Mutational analysis of a nanobody against an actinomycete ester cyclase

The surface examined on this actinomycete ester cyclase combined helices and loops, with acidic, polar and hydrophobic side chains exposed. All structures and outcomes were computed rather than measured, with the effect of each mutation inferred from the predicted interface.

Target sequence: MPQESELKTRVRQVWHAVWDDGDVDALDSLLADDFERTAHGSTHPLSAAEFKDAVRTTREAFPDLTTTVEDLIEQDGHLAIYWSSTGTHRNEFFGVPATNRQVNTYGSNFCTFTDGRLSKERVTWDPRQLLTALGITSLGDD

Starting nanobody: DVQLQASGGGSVQAGGSLRLSCVASQNVLDFYFMGWYRQVPGSQRERVALIIFGLISYAGSVEGRFTISRDNAKNSIYLQMNNLKPEDSAVYYCRAYRSRDYWGQGTQVTVSS

Modelled complex:
Amino acid sequence: MPQESELKTRVRQVWHAVWDDGDVDALDSLLADDFERTAHGSTHPLSAAEFKDAVRTTREAFPDLTTTVEDLIEQDGHLAIYWSSTGTHRNEFFGVPATNRQVNTYGSNFCTFTDGRLSKERVTWDPRQLLTALGITSLGDD
Amino acid sequence: DVQLQASGGGSVQAGGSLRLSCVASQNVLDFYFMGWYRQVPGSQRERVALIIFGLISYAGSVEGRFTISRDNAKNSIYLQMNNLKPEDSAVYYCRAYRSRDYWGQGTQVTVSS
Repeated sequence: MPQESELKTRVRQVWHAVWDDGDVDALDSLLADDFERTAHGSTHPLSAAEFKDAVRTTREAFPDLTTTVEDLIEQDGHLAIYWSSTGTHRNEFFGVPATNRQVNTYGSNFCTFTDGRLSKERVTWDPRQLLTALGITSLGDD
Repeated sequence: DVQLQASGGGSVQAGGSLRLSCVASQNVLDFYFMGWYRQVPGSQRERVALIIFGLISYAGSVEGRFTISRDNAKNSIYLQMNNLKPEDSAVYYCRAYRSRDYWGQGTQVTVSS
């Protein structure tokens, strides 16, 4: 196998430490000082501190959370991450009380690196598997 | 710095209808979920209806009678409450979540038999 770039290796290591082990401070080695994280369509980006809070909240709801980096594509200071996750819904998440159901989900992150540090991250993910596992199965009246 | 303002409560007889409104100070699409909760004195707040990633969830006790909706142009969510019962009497709160919870002040709904 060709050697993976140093950036991809570091991202895989930090991603695992943060999401699988809950070591949110591992983000400090990766994030730029002006880091912003947004969901697609959002007008309010999350800071590094807010992102750490979101990780903690997710792991509290899914203590057995494991995440797989399925693919990494790098070009010209950009990195695309395709990921999948699995966990058991043990505590309240997004206003839904614990269901004890296993949840599988996947998504992608488009990342911009500046001077070797992650400065911007745009997240797109498929909530359908999460919502179905949580028992949310209907669309609202239009 | 998110503010939620709930309104539309009042008193009605059983079988009546009310419509609650919650106006957000930010674009309602910026939240992972928004919804309505209610609380009777001495009890914890209970979920009534949620919009979460564009999908809707209702508590079983209100399904078929209540309808949650969203108006993105007005930064608002609504709860249309039909066929109200005395057990629906409570203070109703709107909630929004992005990285933390935001709650509006409550609006009282009273249903007399």

Residues are numbered sequentially along each chain, not by an antibody scheme. All mutations were in the binder, and each mutant was built from and compared with the incumbent, the best design to that point. The starting nanobody had no reliable modelled pose.

1. S99E placed an acid in CDR3, where the serine had no assignable contacts. The variant seemed, by prediction, to bind about as strongly as the incumbent. Its pose remained uncertain, and the starting sequence was retained.

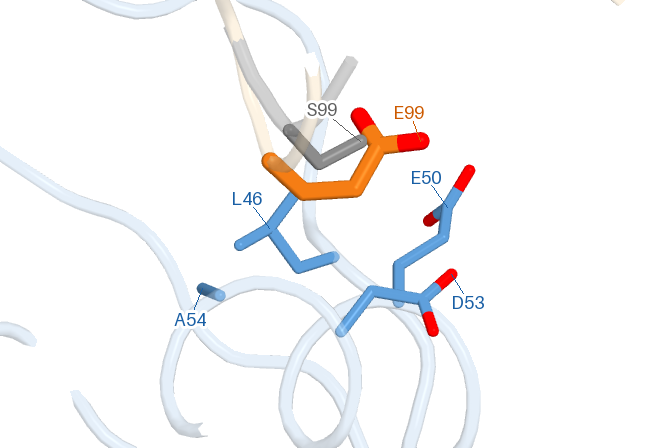
S99E with target L46, E50, D53 and A54; in close-ups the old side chain is gray, the new one orange and the target's residues blue. Dashes in these pictures mark polar contacts in a single prediction; some don't hold up in repeat predictions, and the text doesn't count them.

2. F33I exchanged a CDR1 aromatic, also without assignable contacts, for a branched aliphatic residue. In this binder, the mutation reduced predicted binding. With neither version confidently placed, no structural explanation was available.

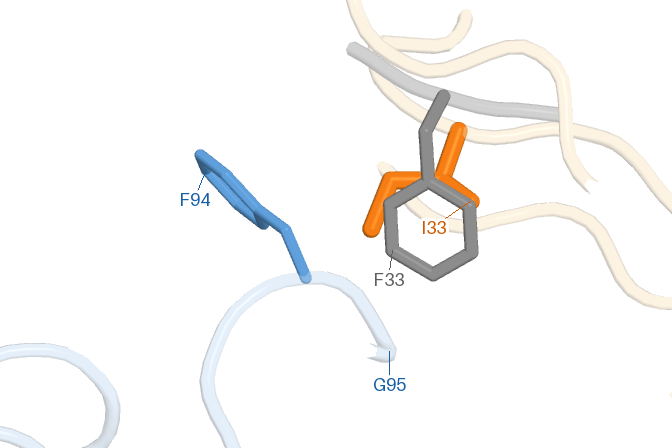
F33I with target F94 and G95.

3. S99P returned to the CDR3 serine, whose partners were still undefined. The computed comparison with the incumbent came out far better. A definite pose emerged, with P99 against target L46 and A54. Proline may have stiffened the loop while offering a small nonpolar face to these residues. The mutant became the incumbent.

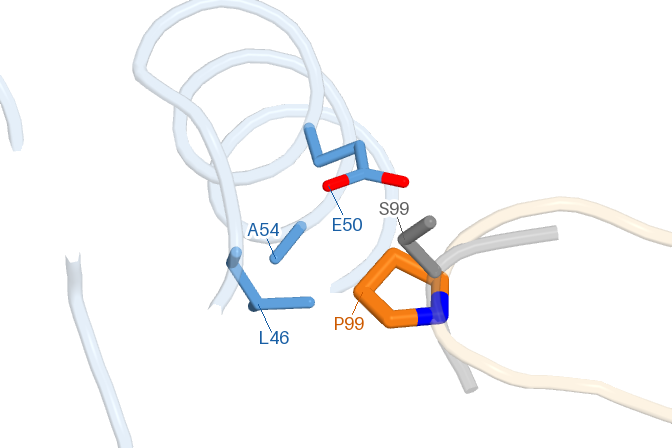
S99P with target L46, E50 and A54.

4. Y32N/F33A/Y97W/P99E altered CDR1 and CDR3 together. Binder Y32, F33 and Y97 had all touched target F94, F33 also reached G95, and P99 lay on L46 and A54. The set likely made a tighter binder, according to the model, and was carried forward. N32 and A33 still met F94, while W97 covered both F94 and G95. E99 lay along target L46, E50, D53 and A54, with a backbone hydrogen bond to T57, despite the like charge of the two acids.

Elsewhere, binder R47 gained a hydrogen bond to the target G95 backbone, F53 reached target W125, and R98 formed a salt bridge with target E50, while CDR2 lost contacts with target R128 and S138. Smaller CDR1 side chains may have let the nanobody reseat, but no single mutation could be credited.

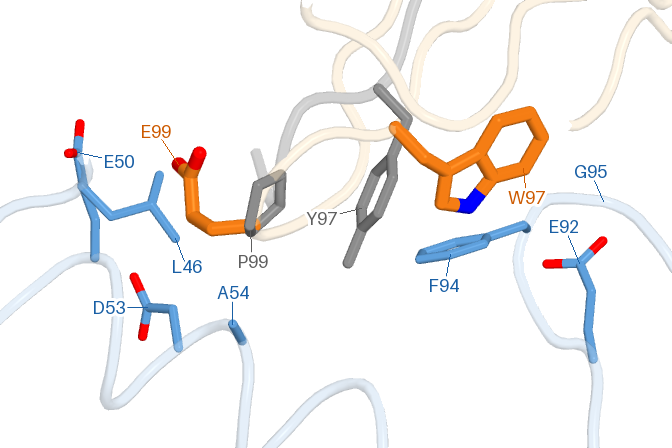
P99E and Y97W with target L46, E50, D53, A54, E92, F94 and G95.

5. N32Y/G54A/W97F/E99R changed two residues touching target F94 (N32 and W97), a CDR2 glycine grazing target L139, and the glutamate beside target E50 and D53. With these swapped in, the nanobody ended up a far weaker predicted binder. No reliable pose remained, although arginine might have seemed suited to the acidic helix. Any of the four mutations could have been responsible.

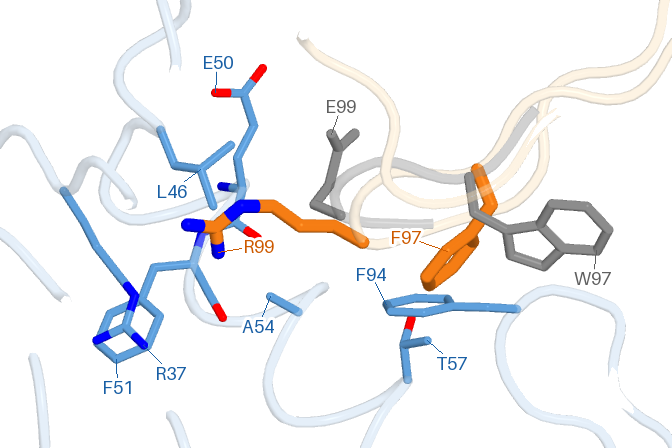
E99R and W97F laid onto the incumbent's pose, with target R37, L46, E50, F51, A54, T57 and F94.

6. R100L replaced a CDR3 arginine that only brushed target D53 and T57. The modelled variant appeared to bind much less strongly than the incumbent. L100 lay against target E50 and D53, and the interface shifted: binder Q26 and F53 gained contacts, but the R98 salt bridge, the R47 hydrogen bond and the packing of D30 on target T43 disappeared. The arginine may have offset the local negative charge without needing close contact.

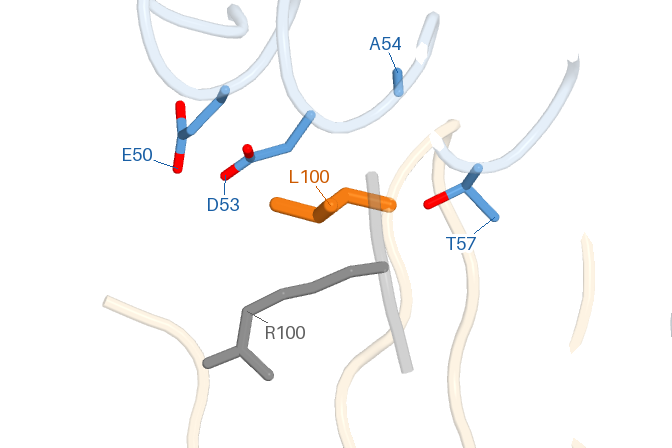
R100L with target E50, D53, A54 and T57.

7. E99Y put a neutral aromatic where glutamate had lain on target L46, E50, D53 and A54. In this background, it lowered predicted binding. Y99 kept those partners and the backbone bond to target T57. Binder R98 gained a hydrogen bond to the target H44 backbone, while R47 lost its bond to G95. Removing the like charge was therefore not enough, perhaps because the bulky ring nudged the nanobody out of position.

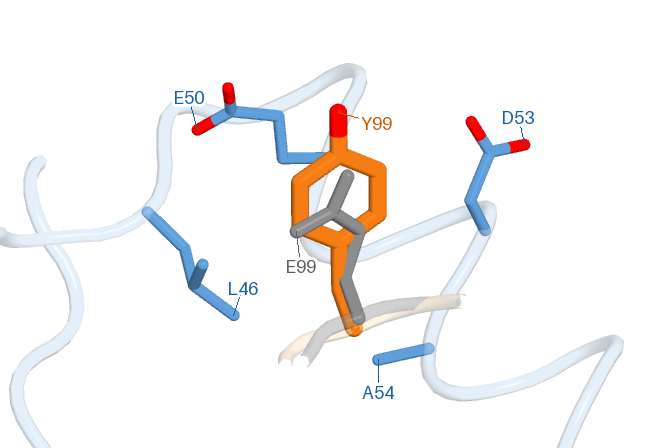
E99Y with target L46, E50, D53 and A54.

8. L29R/I52Q/F53L/R98H spanned all three CDRs. L29 had no steady partner, I52 touched target F94 and L131, F53 touched both plus W125 and P127, and R98 engaged target H44 and E50. Against the incumbent, the prediction was far worse. The mutant could not be placed confidently. Reduced hydrophobic packing and loss of the salt bridge were both plausible causes.

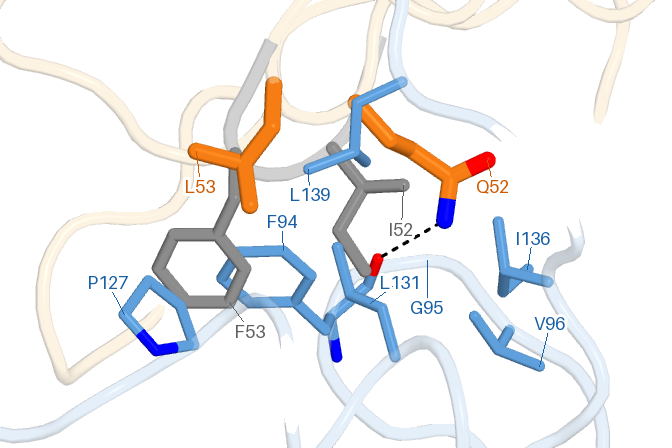
F53L and I52Q with target F94, G95, V96, P127, L131, I136 and L139.

9. R98F changed only the arginine that packed on and hydrogen-bonded to target H44 and paired with E50. It likely made a much looser binder, as modelled. F98 rested on target H44 and L46 but could form neither polar interaction. Binder R47 and L50 also lost target G95, although I52 reached I136. Nonpolar packing apparently could not replace the arginine's charge and hydrogen bonding.

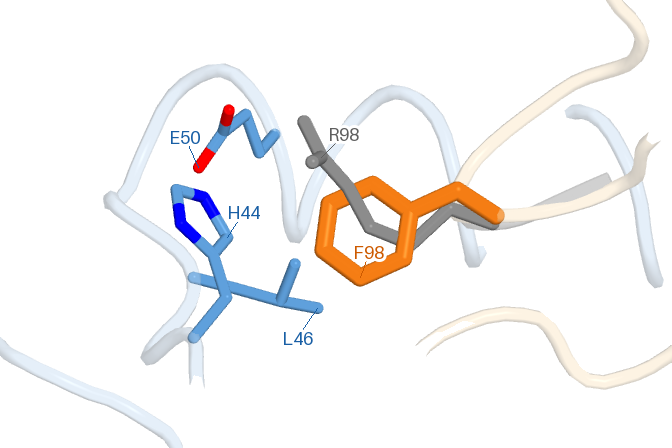
R98F with target H44, L46 and E50.

10. N27D/A33M/L50I/F53H involved binder N27, which grazed target T43; A33, on F94; L50, on G95; and F53, among F94, W125, P127 and L131. The substitutions left a far weaker predicted binder. D27 and M33 kept their predecessors' partners, but I50 only skimmed target F94 to V96, H53 lost W125 and L131, and the R47 hydrogen bond was gone. The smaller, more polar histidine may have suited the hydrophobic patch poorly, though its effect was not isolated.

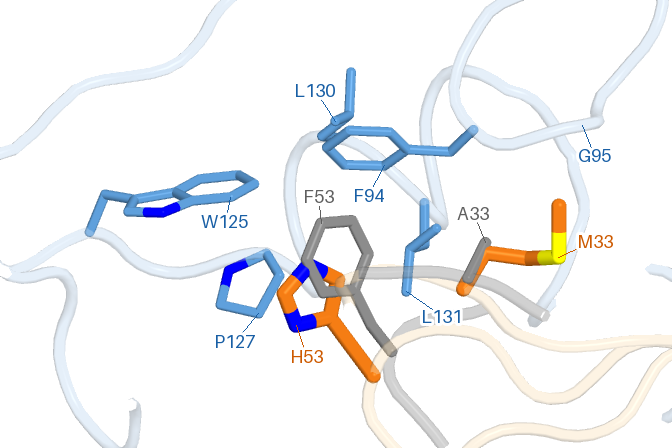
F53H and A33M with target F94, G95, W125, P127, L130 and L131.

11. F53Y/W97Y/R98F/E99A changed the phenylalanine on that patch and the CDR3 residues contacting target G95, H44 and the acidic helix. The variant seemed, in the prediction, to bind far less strongly than the incumbent. Y53 kept the phenylalanine's partners, but Y97 lost target G95, F98 lacked the polar interactions, and A99 retained only E50 and the T57 backbone bond. R98F, already unfavorable alone, could have sufficed.

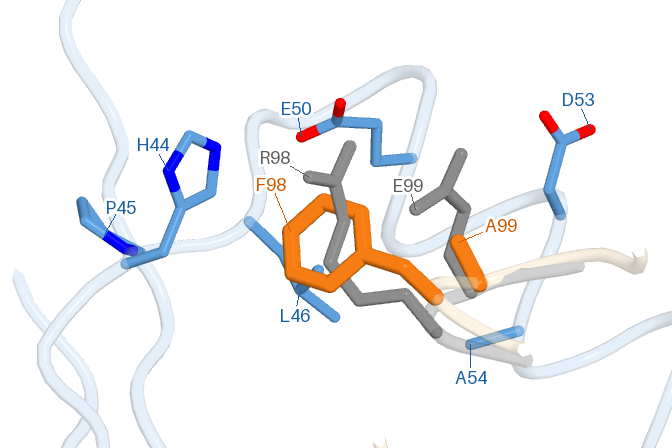
E99A and R98F with target H44, P45, L46, E50, D53 and A54.

12. N27R/D30G/N32V/R98K replaced binder N27, near target T43; D30, hydrogen-bonded to S42, T43 and the H44 backbone; N32, on F94; and R98, on H44 and E50. Together they sharply reduced predicted binding. No dependable pose was found. Glycine lacks the aspartate's hydrogen-bonding side chain, which offered one explanation; whether lysine alone could stand in for arginine remained unknown.

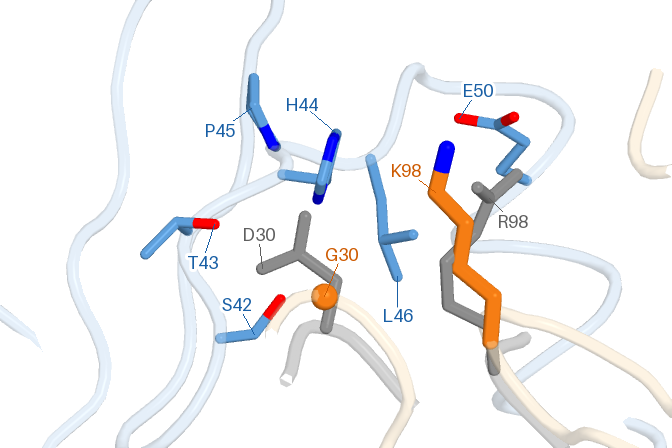
R98K and D30G with target S42, T43, H44, P45, L46 and E50.

13. S57Q lengthened a CDR2 residue that had no steady target contact. The computed result was better than the incumbent's. Q57 packed on target I136, suggesting that the longer side chain extended the edge of the interface. The mutation was kept.

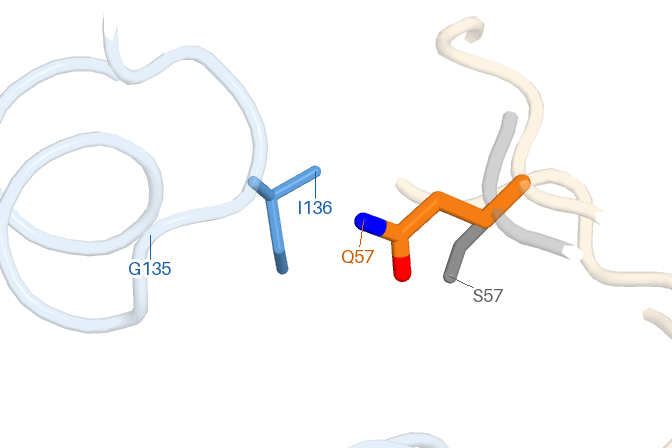
S57Q with target G135 and I136.

14. L29S/L55I changed a CDR1 leucine without a steady partner and a CDR2 leucine lying on target L131, I136 and T137. The pair likely made a tighter binder, by prediction, and the mutant became the incumbent. S29 remained out of steady contact, while I55 settled on target I136 and L139. Isoleucine may have fitted this nonpolar loop better, but an indirect contribution from S29 could not be excluded.

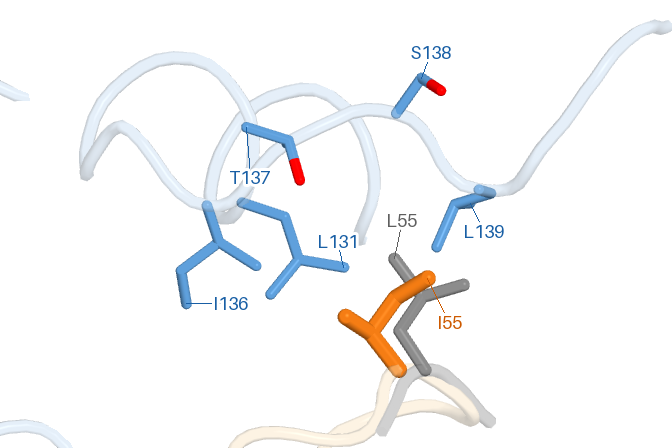
L55I with target L131, I136, T137, S138 and L139.

15. F53V shortened the CDR2 side chain lying on target F94, W125, P127 and L131. With valine swapped in, the nanobody ended up a much weaker predicted binder. V53 kept only L131 and added a backbone hydrogen bond to target R128. Binder R98 and E99 found new partners in target S42 and R37, while CDR1 lost contacts with T43 and H44. Valine was probably too small to span the patch, allowing the pose to shift.

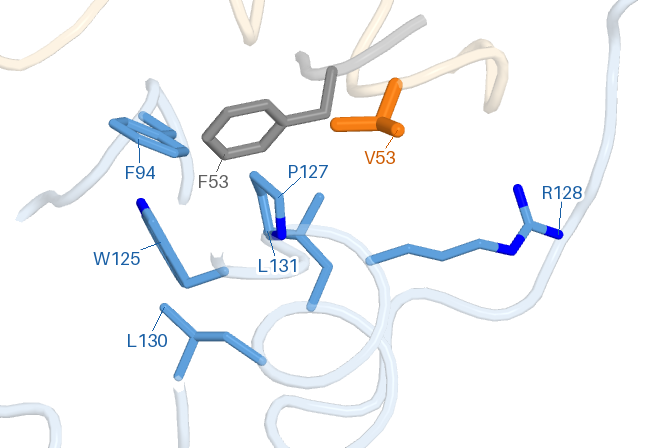
F53V with target F94, W125, P127, R128, L130 and L131.

The best design overall was mutant 14, carrying L29S/Y32N/F33A/L55I/S57Q/Y97W/S99E. It had a confidently modelled interface and was predicted to bind far better than the starting nanobody.

Final nanobody: DVQLQASGGGSVQAGGSLRLSCVASQNVSDFNAMGWYRQVPGSQRERVALIIFGIIQYAGSVEGRFTISRDNAKNSIYLQMNNLKPEDSAVYYCRAWRERDYWGQGTQVTVSS

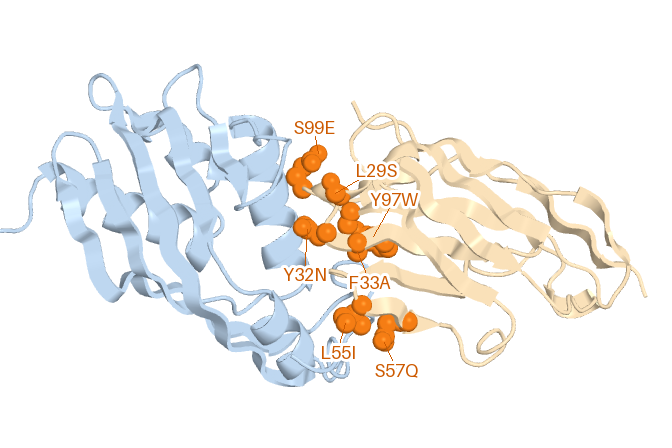
The final complex, with the target pale blue, the binder pale orange and side chains differing from the start as orange spheres.

The predictions favored a hydrophobic core with polar anchors. A large aromatic at binder position 53 spanned target F94, W125, P127 and L131, supported by I52. Binder W97, L50 and the small N32 and A33 surrounded target F94 and G95, with R47 bonding to the G95 backbone and R95 pairing with target E92. Binder I55 and Q57 extended the packing to target I136, with I55 also reaching L139. On the polar side, the model favored binder D30 for hydrogen bonds to target S42 and T43, R98 for target H44 and E50, and R100 near the acidic helix. Position 99 accommodated glutamate in the later background despite the neighboring acids, so charge matching alone was a poor guide. The predictions argued against shrinking binder F53, placing tyrosine at 99, or replacing R98 or R100 with hydrophobic residues.